# Fitting an antibody to a small-residue surface on an ATPase

How does an antibody grip a surface that offers so few polar side chains? Our target, an ATPase from Actinomycetes or possibly one domain of it, presents a loop of alanine, leucine and glycine beside greasy strands, with a scattering of charges nearby. The chemical problem is to cover that hydrocarbon while finding partners for the exposed backbone.

The target sequence: MAHIAVIGERARVEGWALGGALAVPADDPDEVRAAWHALDDDVSVVVLTPAAARCLEEERERHPDAVLIVVTPP

The starting antibody Fv: VH: QVQLVQSGAEVKKPGSSVKVSCKASGYTLTDSFVNWVRQAPGQGLEYLGIILVEWDISNYNEKFKGRVTITADKSTSTAYMELSSLRSEDTAVYYCARNRIESEDPEALPEVWGQGTMVTVSS VL: DVVMTQSPLSLPVTLGQPASISCRSSQSVELLNGFEVLYWFQQRPGQSPRRLIYQASYRASGVPDRFSGSGSGTDFTLKISRVEAEDVGVYYCMQIFKGPQTFGQGTKLEIK

Every structure and every change in binding here comes from a prediction model and its assessment of the interface, with nothing measured at the bench. Antibody residues carry a VH or VL label and are numbered sequentially along each chain; unlabelled residues belong to the target. Each mutant is built on and compared with the current lead, initially the starting design.

## VH I57V

We begin with VH I57V, in CDR-H2, and predicted affinity holds steady. The isoleucine lies against Val45 and Leu68 on the target's strands; valine, one carbon smaller, keeps only Val45. The pose shifts, costing CDR-H3 some hydrogen bonds while bringing VH Tyr47 onto Gly19 and Gly20, which may compensate. The swap is not kept.

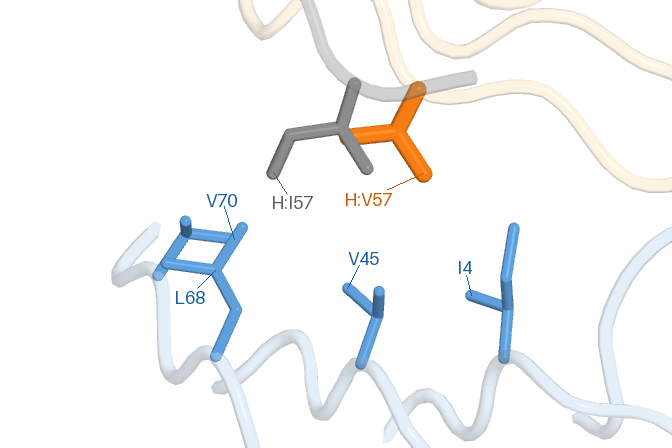
VH I57V near Val45 and Leu68, with the old side chain gray, the new one orange and target residues blue. Throughout, dashed lines are the polar contacts of just the one model drawn; the discussion ignores those that don't recur across predictions.

## VH I101Q and S103K

Pairing VH I101Q with S103K in CDR-H3 leaves the modelled interaction about the same. VH Ile101 rests on Trp16 and hydrogen-bonds to it through its backbone, whereas glutamine only grazes that area. The lysine finds no steady partner, and we stay with the starting design.

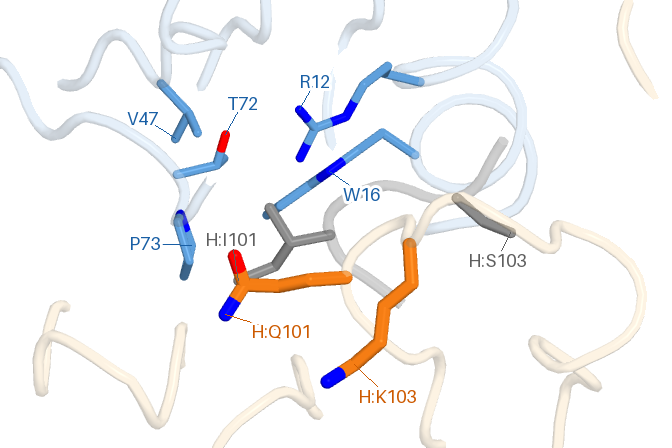
VH I101Q and S103K, shown with Arg12, Trp16, Thr72 and Pro73.

## VL F97L

VL F97L, in CDR-L3, is expected neither to help nor to hurt. Leucine settles against Leu22, which the phenylalanine only brushes, but hydrogen bonds to His3 and Leu18 disappear elsewhere. The trade looks even, and the phenylalanine stays.

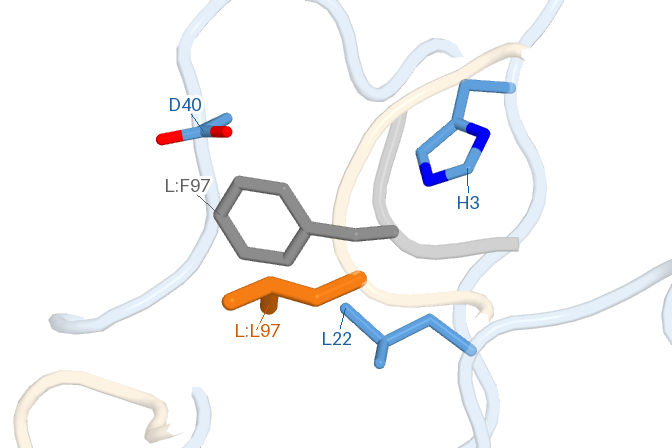
VL F97L beside His3, Leu22 and Asp40.

## VH I50L and I57W

With VH I50L and I57W together in CDR-H2, predicted affinity falls sharply. Beforehand, VH Ile50 lightly meets Ile4 and VH Ile57 covers Val45 and Leu68. The mutant cannot be placed reliably, so we have no new contacts to read. Tryptophan may be too bulky where isoleucine and valine both fit, but the swaps are not tested separately. Both are dropped.

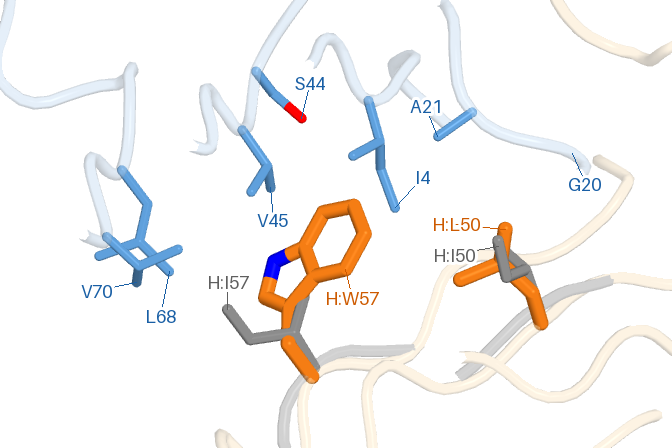
VH I50L and I57W laid onto the earlier design's pose, near Ile4, Val45 and Leu68.

## VH W55M and N59Y

The CDR-H2 pair VH W55M and N59Y is inferior by the score. In the current lead, VH Trp55 covers Val70 and Thr72, while VH Asn59 hydrogen-bonds to the Ala2 backbone. The mutant has no trustworthy pose. Losing either the broad ring or the small amide could be responsible, and neither swap goes forward.

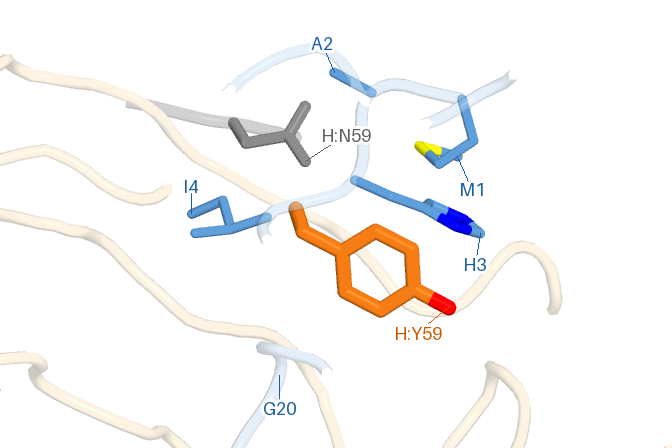
VH N59Y beside the target's Met1 through Ile4.

## VL I96R

VL I96R, in CDR-L3, makes the modelled interaction much weaker. The isoleucine sits against Gly20, with its backbone hydrogen-bonded to His3; with arginine, no dependable binding arrangement emerges. A long, charged side chain probably finds neither room nor a countercharge against this loop. We set it aside.

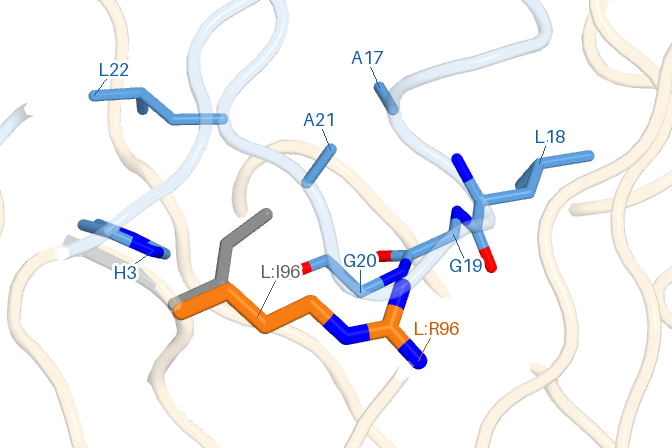
VL I96R laid onto the earlier design's pose, with His3 and Ala17 through Leu22.

## VL I96V

At the same position, VL I96V makes the modelled interaction stronger. Valine keeps the backbone bond to His3 and touches Gly19 and Ala21 as well as Gly20. VH Tyr47 and VL Gln101 also close onto Gly20, although VH Phe33 and VH Asn99 lose contacts with the loop. Glycine has no side chain to reach out with, so trimming a carbon plausibly lets the loop nestle closer. This mutant becomes the current lead.

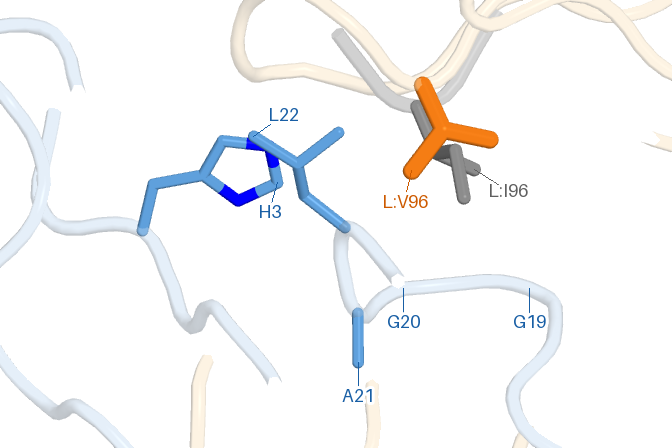
VL I96V with His3, Gly19, Gly20 and Ala21.

## VH D31E and I101E

When VH D31E in CDR-H1 joins VH I101E in CDR-H3, predicted affinity rises. VH Glu31 reaches Pro73, where the shorter aspartate has no steady contact. VH Glu101 gives up the isoleucine's packing on Trp16 and Thr72, yet its neighbours engage the target's helix: VH Glu102 meets Ala11, and VH Ser103 pairs with it backbone to backbone. Releasing one residue may let CDR-H3 settle differently, though we cannot credit either swap alone. Both enter the current lead.

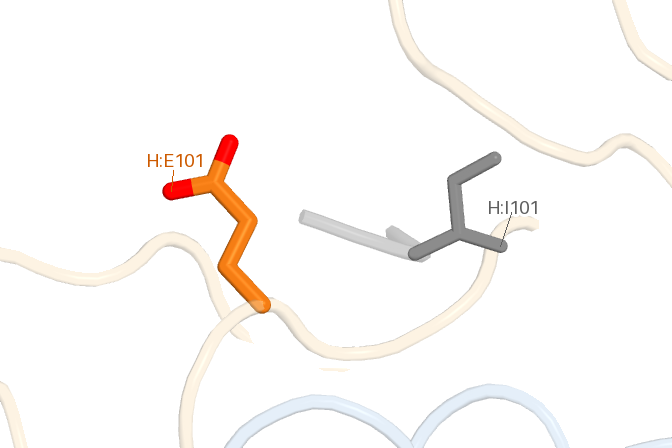
VH I101E, with the old binder laid onto the new pose and no target residue close enough to draw.

## VL F97D and G99I

Together, VL F97D and G99I are expected to reduce affinity greatly. Both original CDR-L3 residues only skim the target's N-terminus. Afterwards, the isoleucine presses on Met1 and the aspartate lies at the edge of Leu22, while CDR-H3 loses contacts with Ala11 and Arg12. A charge beside hydrocarbon, or the loss of a flexible glycine, could be upsetting the wider fit. We keep neither.

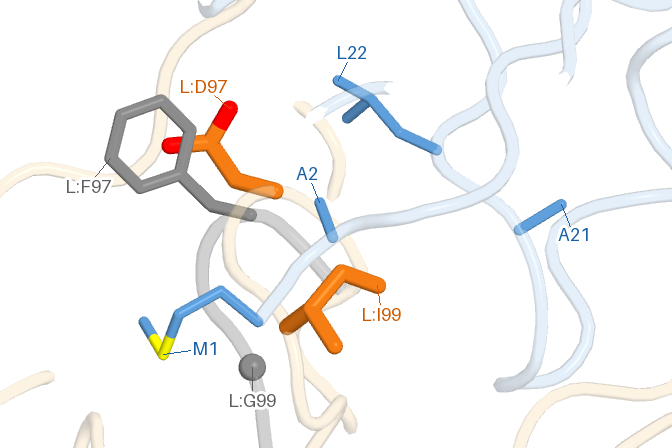
VL F97D and G99I near Met1, Ala2 and Leu22, with the old binder laid onto the new pose.

## VH R100S and S103V

The CDR-H3 mutant VH R100S with S103V comes out about level by the score. Arginine and serine at VH position 100 both make only glancing contact. At VH position 103, valine preserves the packing on Glu14 and the bond to Ala11, understandably for a bond between backbones. The current lead stands.

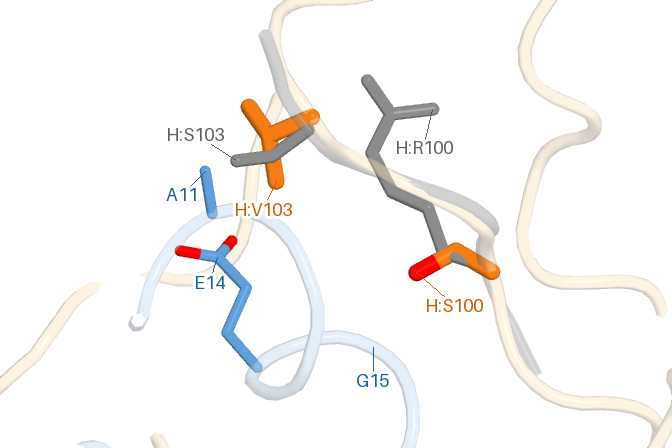
VH R100S and S103V alongside Ala11, Glu14 and Gly15.

## VL Y58N

Predicted affinity hardly moves with VL Y58N in CDR-L2. Tyrosine both leans on Arg10 and hydrogen-bonds to it, while asparagine scarcely reaches it. That contact seems dispensable, though a restored bond from VL Val96 to His3 could mask a cost. Tyrosine remains.

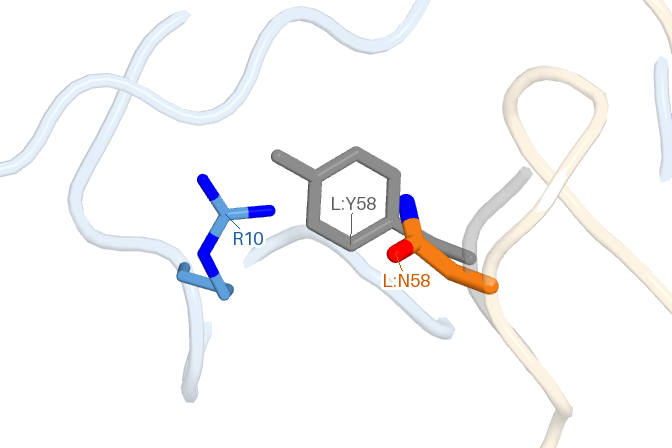
VL Y58N next to Arg10.

## VH E31I and VL Y39W

Combining VH E31I with VL Y39W brings no clear change in the modelled interaction. The isoleucine loses Pro73. In CDR-L1, tryptophan stays on Ala17 but lacks the tyrosine's hydrogen bond to the Ala21 backbone. Again the VL Val96 bond to His3 returns. Neither lost contact appears essential, but the mutant is not adopted.

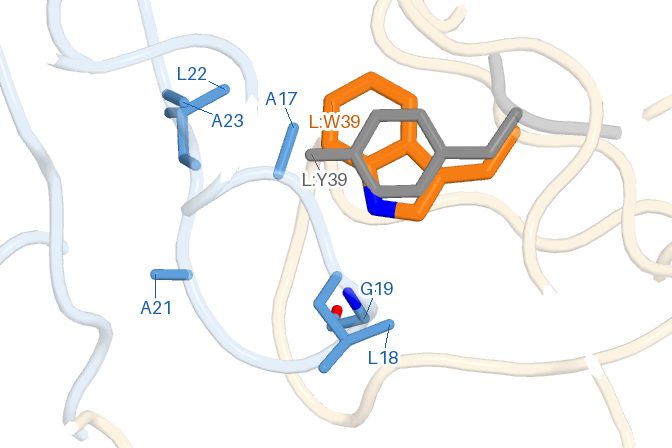
VL Y39W beside Ala17, Leu18, Gly19 and Ala21.

## VH W55Y

VH W55Y is expected to hurt binding. This CDR-H2 tryptophan now spans Val47, Val70 and Thr72; tyrosine keeps only Val70 and adds a hydrogen bond to the Val71 backbone. Elsewhere, VL Tyr54 loses its bond to Arg10. Broad hydrophobic coverage seems to matter more here than an extra polar link, a reading that also fits the earlier methionine-containing mutant. We retain tryptophan.

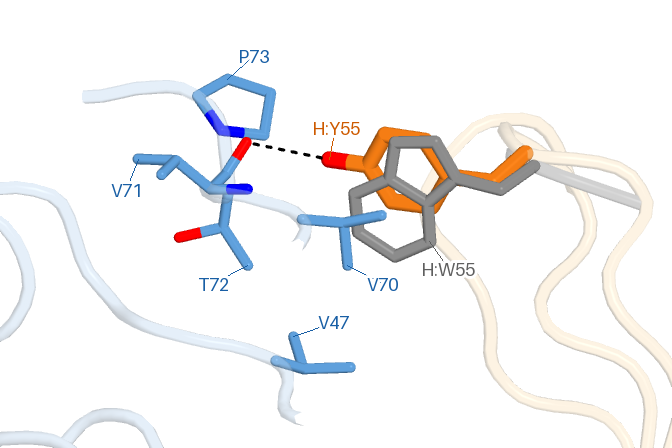
VH W55Y against Val47, Val70, Val71 and Thr72.

## VL Y54F and Q55N

VL Y54F in the framework and VL Q55N in CDR-L2 leave predicted affinity essentially unchanged. Both swaps remove hydrogen bonds to Arg10, while phenylalanine still lies on Glu14 and Ala17. Perhaps water serves that arginine about as well as the antibody does. The pair is not carried forward.

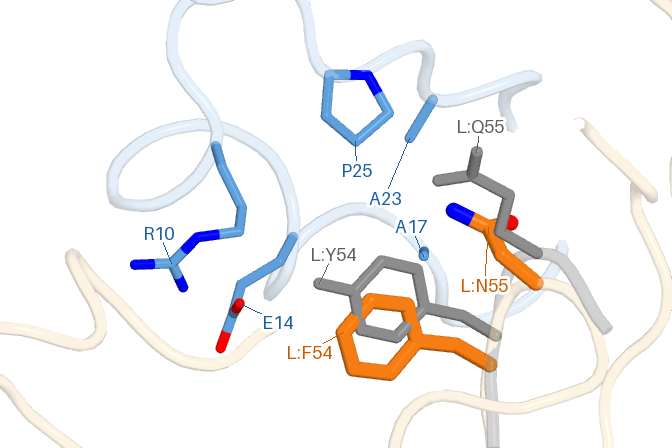
VL Y54F and Q55N with Arg10, Glu14, Ala17 and Pro25.

## VL Q55S

On its own, VL Q55S roughly ties with the current lead by the score. Serine gives up the glutamine's bond to Arg10 and merely brushes Ala23, further evidence that this bond contributes little. Glutamine stays in place.

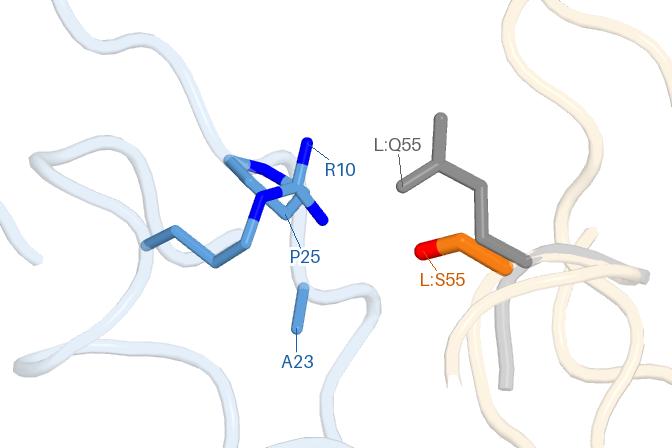
VL Q55S among Arg10, Ala23 and Pro25.

## VH E102D

VH E102D, in CDR-H3, is expected to enhance affinity. Aspartate carries the same charge on a shorter arm and meets the same residues, Ala11 and Arg12. Elsewhere, contacts are actually lost, including the salt bridge from VL Lys98 to Asp40, so the contacts do not explain the gain. The mutant takes over as the current lead.

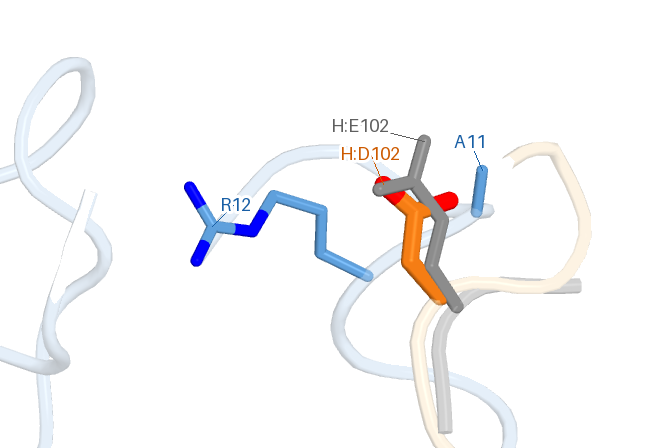
VH E102D beside Ala11 and Arg12.

## VL Y58R

With VL Y58R in CDR-L2, the modelled interaction is about as strong as before. Arginine lies against Arg10 as the tyrosine does, but brings like charges together. Backbone bonds gained at Gly15 and His3 may offset the repulsion, or, as the asparagine mutant suggests, this position may simply matter little. The swap is left out.

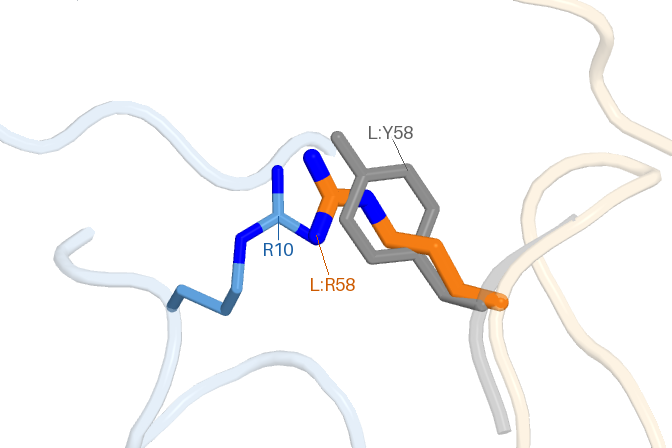
VL Y58R next to Arg10.

## VL I96V with VH D31E, I101E and E102D

The best design overall carries these four swaps. It is far superior to the start by the score, and its interface is predicted with confidence.

Its sequence: VH: QVQLVQSGAEVKKPGSSVKVSCKASGYTLTESFVNWVRQAPGQGLEYLGIILVEWDISNYNEKFKGRVTITADKSTSTAYMELSSLRSEDTAVYYCARNREDSEDPEALPEVWGQGTMVTVSS VL: DVVMTQSPLSLPVTLGQPASISCRSSQSVELLNGFEVLYWFQQRPGQSPRRLIYQASYRASGVPDRFSGSGSGTDFTLKISRVEAEDVGVYYCMQVFKGPQTFGQGTKLEIK

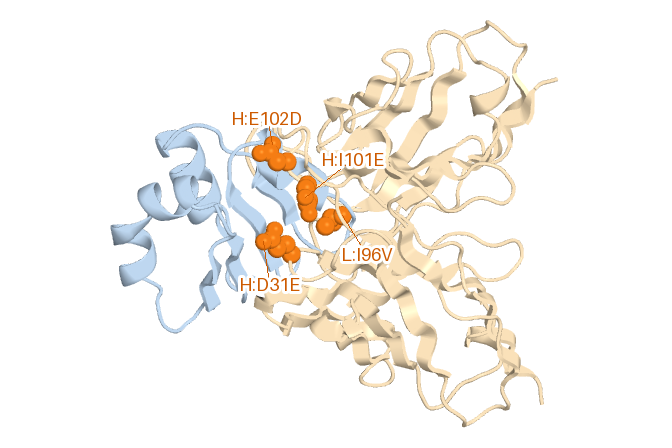
The whole final complex, with the target pale blue, the binder pale orange and side chains that differ from the start as orange spheres.

So what does this target want? At the Leu18–Gly20 loop, the predictions favor a close, compact fit. Valine is preferred at VL position 96 over isoleucine and especially arginine, while VH Asn35 and VL Gln101 offer hydrogen bonds to the loop's backbone. Over the strands, they favor hydrophobic cover: a broad tryptophan at VH position 55 and a modest branched side chain at VH position 57.

Along the helix, the favored CDR-H3 has a short aspartate at VH position 102, a backbone bond to Ala11 from VH position 103, and a glutamate at VH position 101, the last tested only alongside VH Glu31. The VL residues facing Arg10 are forgiving, and their hydrogen bonds appear to add little predicted affinity.

The predictions argue against a large charged residue at the glycine loop and against shrinking VH Trp55. With less certainty, because those swaps come in pairs, they also discourage great bulk at VH position 57 and added charge or bulk where CDR-L3 meets the target's N-terminus.